# A minibinder for very short patch repair endonuclease

The target is very short patch repair endonuclease from Pseudomonadota.

Target sequence: MVDFVDLPTRSRMMAAIKGRNTRPELRVRQALHSLGFRYRLHSDSLPGRPDIVFPKYNAVLFIHGCFWHRHQGCRYSTMPATRADFWTAKFAQNQRRDIDQRDLLVQSGWRVATVWGCVLMTVDISEALDAIVRWLLSRDMEMQFPPSLADQSLVSHGSIHSMR

Starting binder: MTPRRRRAIVRVRVEQLQERLTQEALMTAEEFNEIMDEVRGDRELHARAIAAALSWLKGWERTLDALDAILDELERQDEEEDAQ

However plausible they seem, all structures and binding effects here are computed, and none is measured.

## Around the target's Met121

The first candidate changes binder Gln16 to Arg and Glu19 to Tyr, and predicted binding is stronger. Both original residues lie in the first helix, against the target's Met121. Arg16 adds a hydrogen bond to that residue's backbone, despite nearing the target's positive Arg75. Tyr19 keeps glutamate's contacts with target Tyr76 and Met121, extends to Gly65, Cys66 and Gly117, and hydrogen-bonds to the Cys66 backbone. A ring plausibly fills this site better, though neither mutation can take sole credit. Both enter the working design.

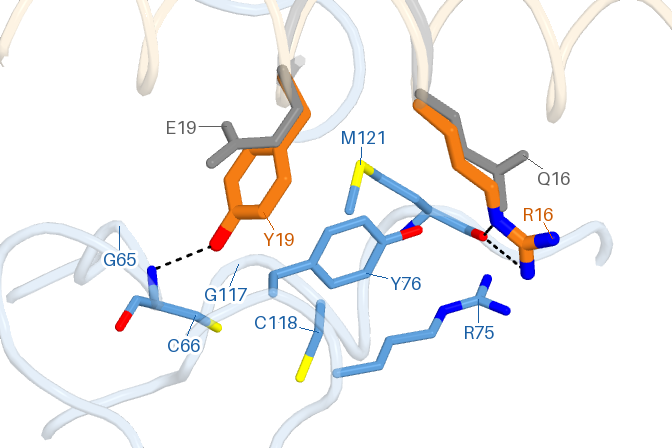
Gln16 to Arg and Glu19 to Tyr near target Cys66, Arg75, Tyr76 and Met121, with old side chains gray, new ones orange and target residues blue. In every panel, a dashed line is a polar contact in that particular model; a bond that most other predictions lack is treated as absent in the text.

Changing binder Arg16 to Trp and Glu61 to Lys gives a poorer predicted binder. Trp16 keeps the backbone hydrogen bond and adds target Tyr76 and Cys118, but binder Tyr19 loses Cys66 and Tyr76, so the rings may compete for space. Lys61, in the second helix, only grazes the target's Arg20. Neither mutation is kept.

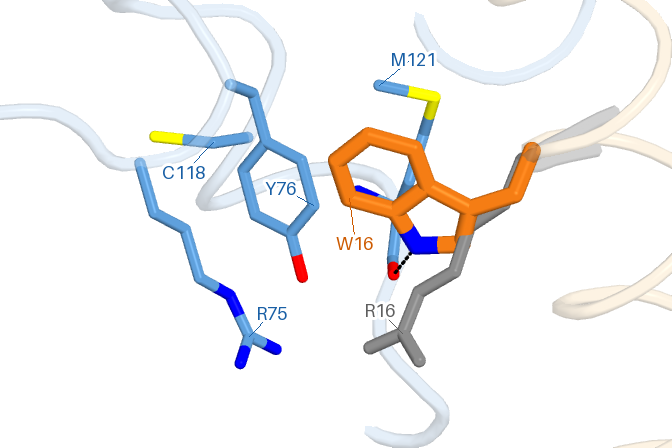
Arg16 to Trp beside target Arg75, Tyr76, Cys118 and Met121.

## The center of the binder's first helix

With binder Asn33 to Phe alone, the modelled interaction gets stronger. Asparagine meets only the target's Arg10, whereas phenylalanine also reaches Met13 and Met14. Flexible, nonpolar methionines mold well around aromatic rings, which probably explains the gain. Phe33 joins the working design.

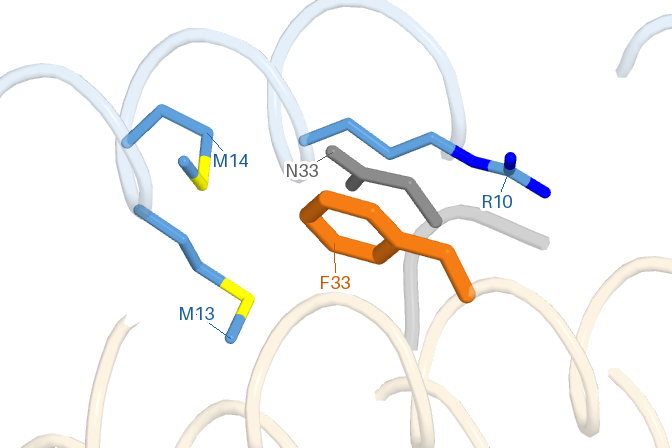
Asn33 to Phe beside target Arg10, Met13 and Met14.

Next come binder Gln23 to Pro and Met27 to Gln, and predicted binding is much weaker. In the working design, Gln23 lies against target Phe67 and Tyr76 and hydrogen-bonds to the Tyr76 backbone, while Met27 nestles against Phe67, Pro80 and Trp87. The candidate cannot be placed reliably on the target, so its contacts are unknown, and it is dropped.

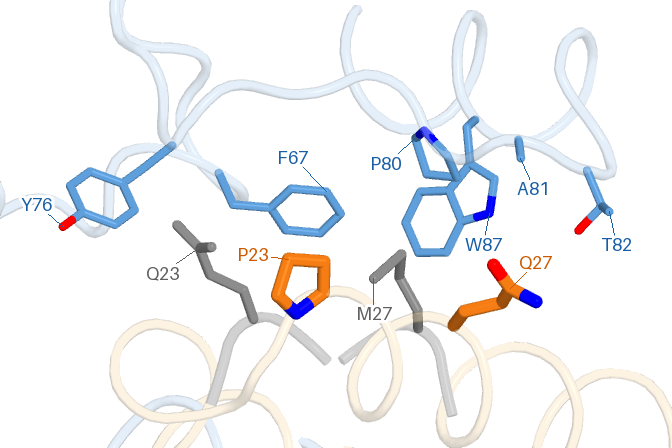
Gln23 to Pro and Met27 to Gln, overlaid on the earlier pose near target Phe67, Tyr76, Pro80 and Trp87.

Binder Gln23 to Pro by itself is computed to be highly unfavorable, again leaving no dependable model of the complex. Proline lacks glutamine's side-chain amide and the backbone NH that a helix relies on, so it may both remove a contact and distort the helix. This could account for the previous result, leaving Gln27 unjudged. Gln23 stays.

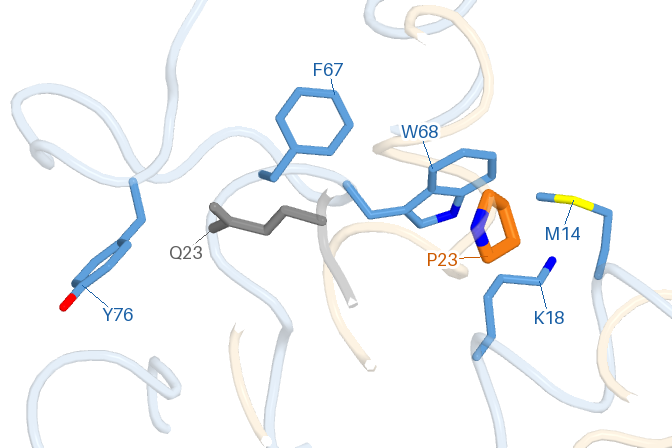
Gln23 to Pro, overlaid on the earlier pose near target Phe67, Trp68 and Tyr76.

Binder Phe33 to Tyr is predicted to be harmful. The ring still meets the target's Arg10 but leaves Met13 and Met14, recalling asparagine's contacts. The added hydroxyl may be too polar or bulky for the methionine patch, and phenylalanine is retained.

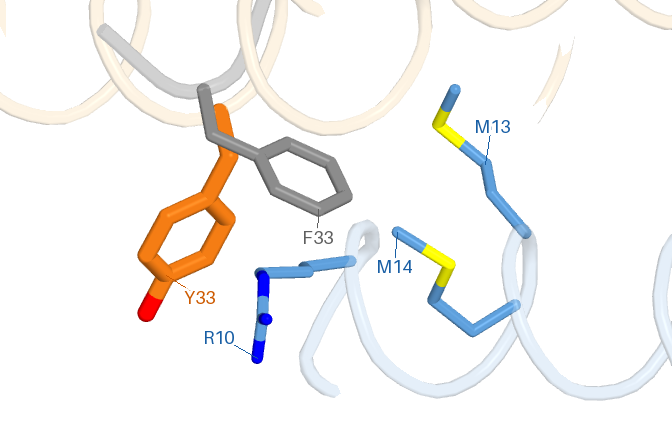
Phe33 to Tyr beside target Arg10, Met13 and Met14.

Pairing binder Gln23 to Pro with Met36 to Phe produces a far poorer predicted binder. Met36 normally rests on the target's Arg10, but this candidate has no trustworthy binding position to compare. Since proline alone has the same effect, little is learned about Phe36, and both are discarded.

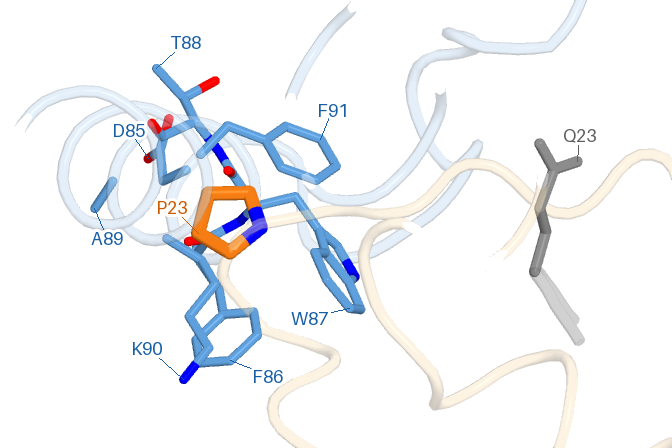
Gln23 to Pro, overlaid on the earlier pose, with target residues Asp85 through Phe91 drawn.

## Charged and polar contacts

When binder Glu15 to Gln accompanies Met36 to His, the modelled interaction gets much weaker. Glu15 lies along target Arg23 and Pro24 and forms a salt bridge with Arg27, whereas neutral glutamine merely brushes Arg27 and Met121. His36 contacts the target's Asp6 instead of Arg10. The missing salt bridge is a likely cause, although histidine may contribute. Neither carries forward.

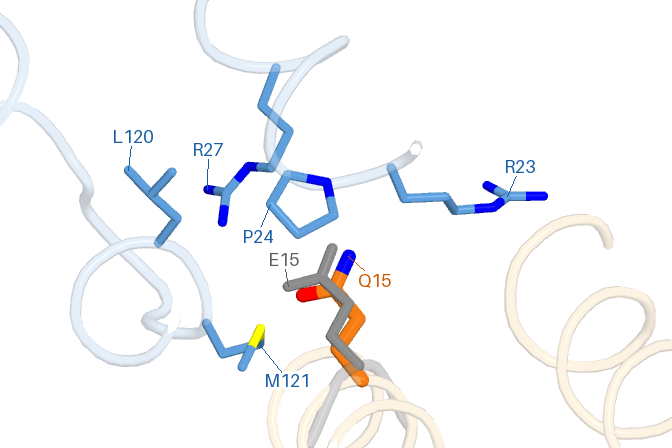
Glu15 to Gln near target Arg23, Pro24 and Arg27.

Predicted binding is weaker with binder Glu15 to Asp and His46 to Asn. Aspartate keeps the charge but is one carbon shorter, and it touches target Pro24 without bridging to Arg27. In the second helix, Asn46 gives up histidine's packing on target Asp3 and Asp6 and its hydrogen bond to Asp6. Both position 15 replacements suggest that charge and reach matter together, though neither is tested alone. The working design stands.

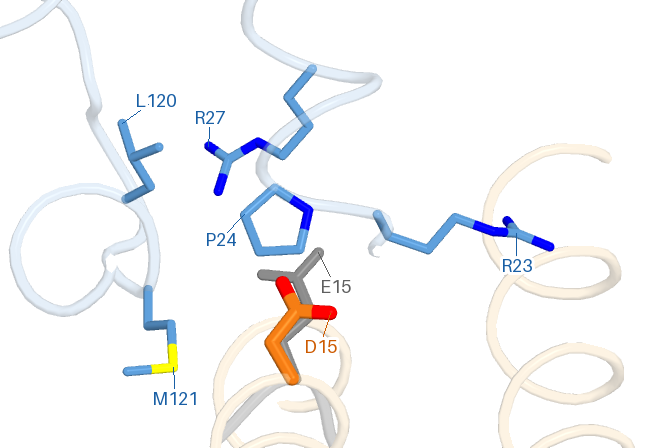
Glu15 to Asp near target Arg23, Pro24 and Arg27.

The combination of binder Glu30 to Ile and Glu31 to Gln is computed to be unfavorable. Isoleucine keeps target Phe86 and Trp87 and adds Trp68, but cannot replace glutamate's salt bridge to Lys90. Position 31, already marginal near target Thr82 and Arg83, now has no lasting contact. The extra packing may not repay the lost charges, and both glutamates remain.

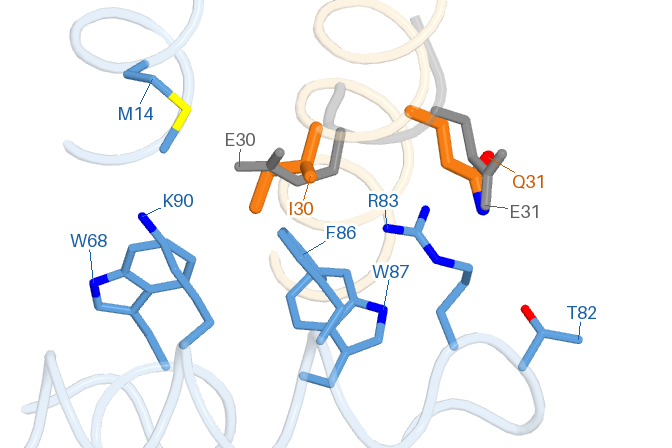
Glu30 to Ile and Glu31 to Gln near target Trp68, Arg83, Phe86, Trp87 and Lys90.

Binder Arg16 to Leu with Leu64 to Ile is predicted to be very harmful. Leu16 touches target Tyr76 and Met121 but loses the backbone hydrogen bond, while Ile64, in the second helix, largely withdraws from the target's Arg20. The binder also shifts, and its Tyr19 again loses target Cys66. As with tryptophan, a hydrophobic residue at 16 may disturb that neighbor, but Ile64 could share the blame. Both are rejected.

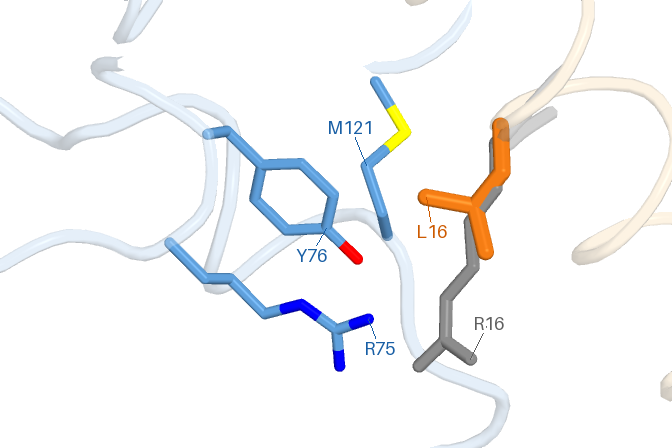
Arg16 to Leu beside target Arg75, Tyr76 and Met121.

## Along the target's first helix and the following loop

Binder Thr22 to Phe and Glu61 to Asp together make a poorer predicted binder. The threonine scarcely reaches target Ile17, whereas the ring lies against the target's Arg20 and Thr22. Asp61 turns a glancing contact with Arg20 into a salt bridge. These apparent gains do not explain the result, although binder His46 loses its hydrogen bond to target Asp6. The pair is set aside.

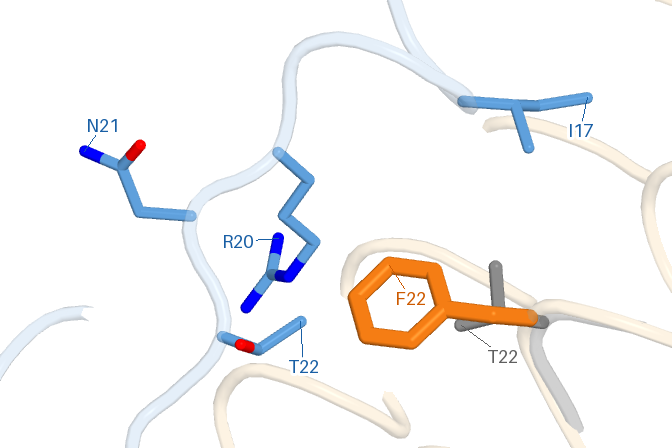
Thr22 to Phe in the binder, near the target's Ile17, Arg20, Asn21 and Thr22.

With binder Leu26 to Lys, predicted binding is far weaker. Leucine sits among the target's Ile17, Phe67 and Trp68; lysine exchanges Phe67 for Met14 and gains no salt bridge. Placing an unpaired charge in such oily surroundings is probably costly, so Leu26 stays.

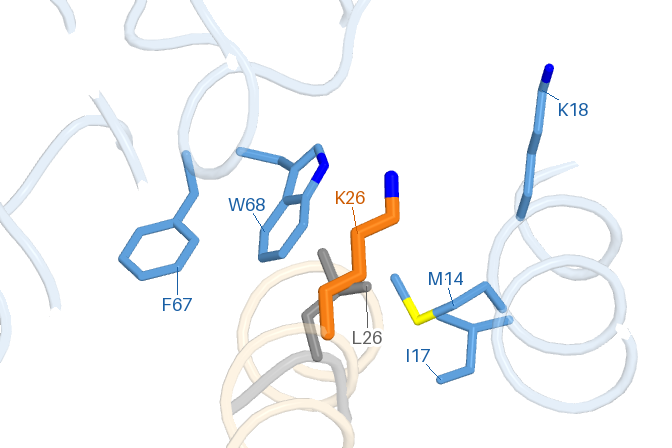
Leu26 to Lys among target Met14, Ile17, Phe67 and Trp68.

The modelled interaction gets weaker after Glu61 to Trp and Leu71 to Asp, both in the binder's second helix. Trp61 covers target Ala16 and Arg20, which glutamate hardly reaches, and Asp71 adds a salt bridge to leucine's packing on Arg23. Elsewhere, binder Asp68 loses a backbone hydrogen bond to target Arg23, and binder His46 leaves target Asp6. Those losses may outweigh the gains, and neither mutation is adopted.

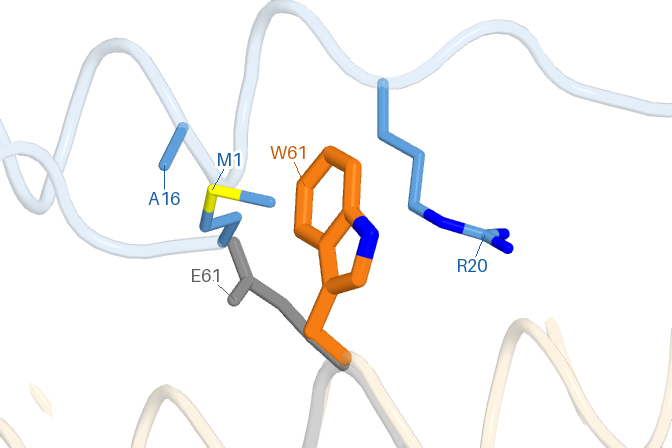
Glu61 to Trp near target Ala16 and Arg20.

Binder Ala29 to Phe is computed to be strongly unfavorable. Alanine only skims target Met14 and Ile17, while phenylalanine presses against Met13 and Ile17. However, binder Phe33 and Trp56 both lose Met13, suggesting that the new ring crowds out established contacts. Alanine is kept.

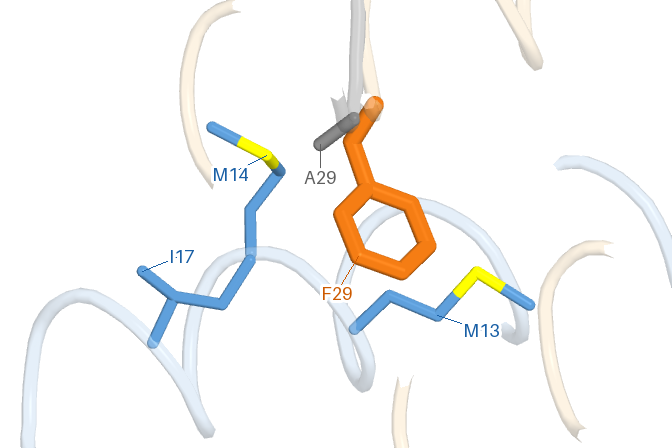
Ala29 to Phe beside target Met13, Met14 and Ile17.

Changing binder Met27 to Glu and Phe33 to Lys yields a much poorer predicted binder. Glu27 retains target Pro80 and Trp87 but loses Phe67, and Lys33 abandons Arg10, Met13 and Met14 for a faint touch on Met1. The binder shifts, rearranging its Tyr19 contacts. Both mutations put charge on largely nonpolar surfaces, a likely cause, but their shares cannot be separated. Neither is retained.

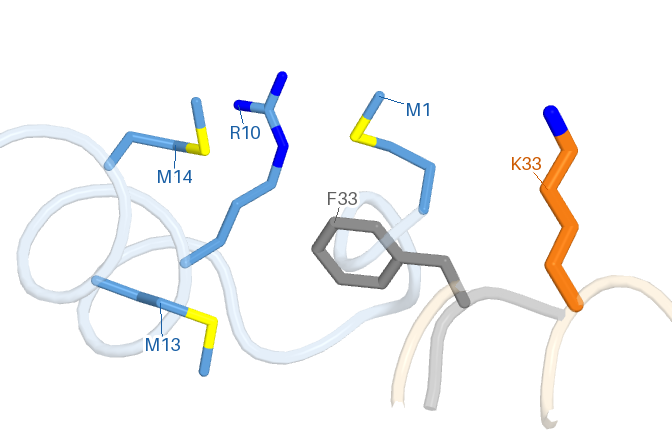
Phe33 to Lys, with target Met1, Arg10, Met13 and Met14.

## What the target asks of a binder

The best design carries Gln16 to Arg, Glu19 to Tyr and Asn33 to Phe. It is a better predicted binder than the start, and its interface is modelled with confidence.

Final sequence: MTPRRRRAIVRVRVERLQYRLTQEALMTAEEFFEIMDEVRGDRELHARAIAAALSWLKGWERTLDALDAILDELERQDEEEDAQ

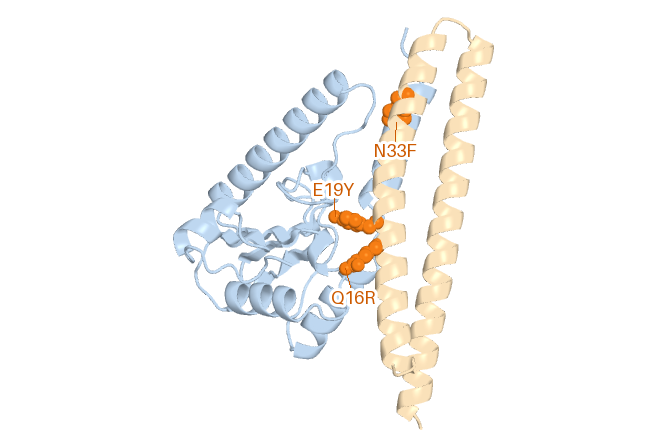
The final complex, with the target pale blue, the binder pale orange and the changed side chains as orange spheres.

The predictions favor a nonpolar center on an unbroken first helix: binder Phe33 on the target's Met13 and Met14, Leu26 against its Ile17, Phe67 and Trp68, and a small residue at 29. Binder Met27 extends this center, as do Trp56, Leu57 and Trp60, which are never varied.

Around it, they favor side chains that hydrogen-bond to the target's backbone: binder Gln23, and the Arg16 and Tyr19 pair. Paired mutations also suggest keeping binder Glu15 and Glu30, which reach target Arg27 and Lys90, and binder His46 beside target Asp6.

The predictions argue against proline at binder position 23, a buried charge at 26, a bulky ring at 29 and polar groups at 33. Extra contacts at 22, 61 and 71 bring no predicted benefit in the combinations tried, so judge each new contact alongside whatever the rest of the binder gives up.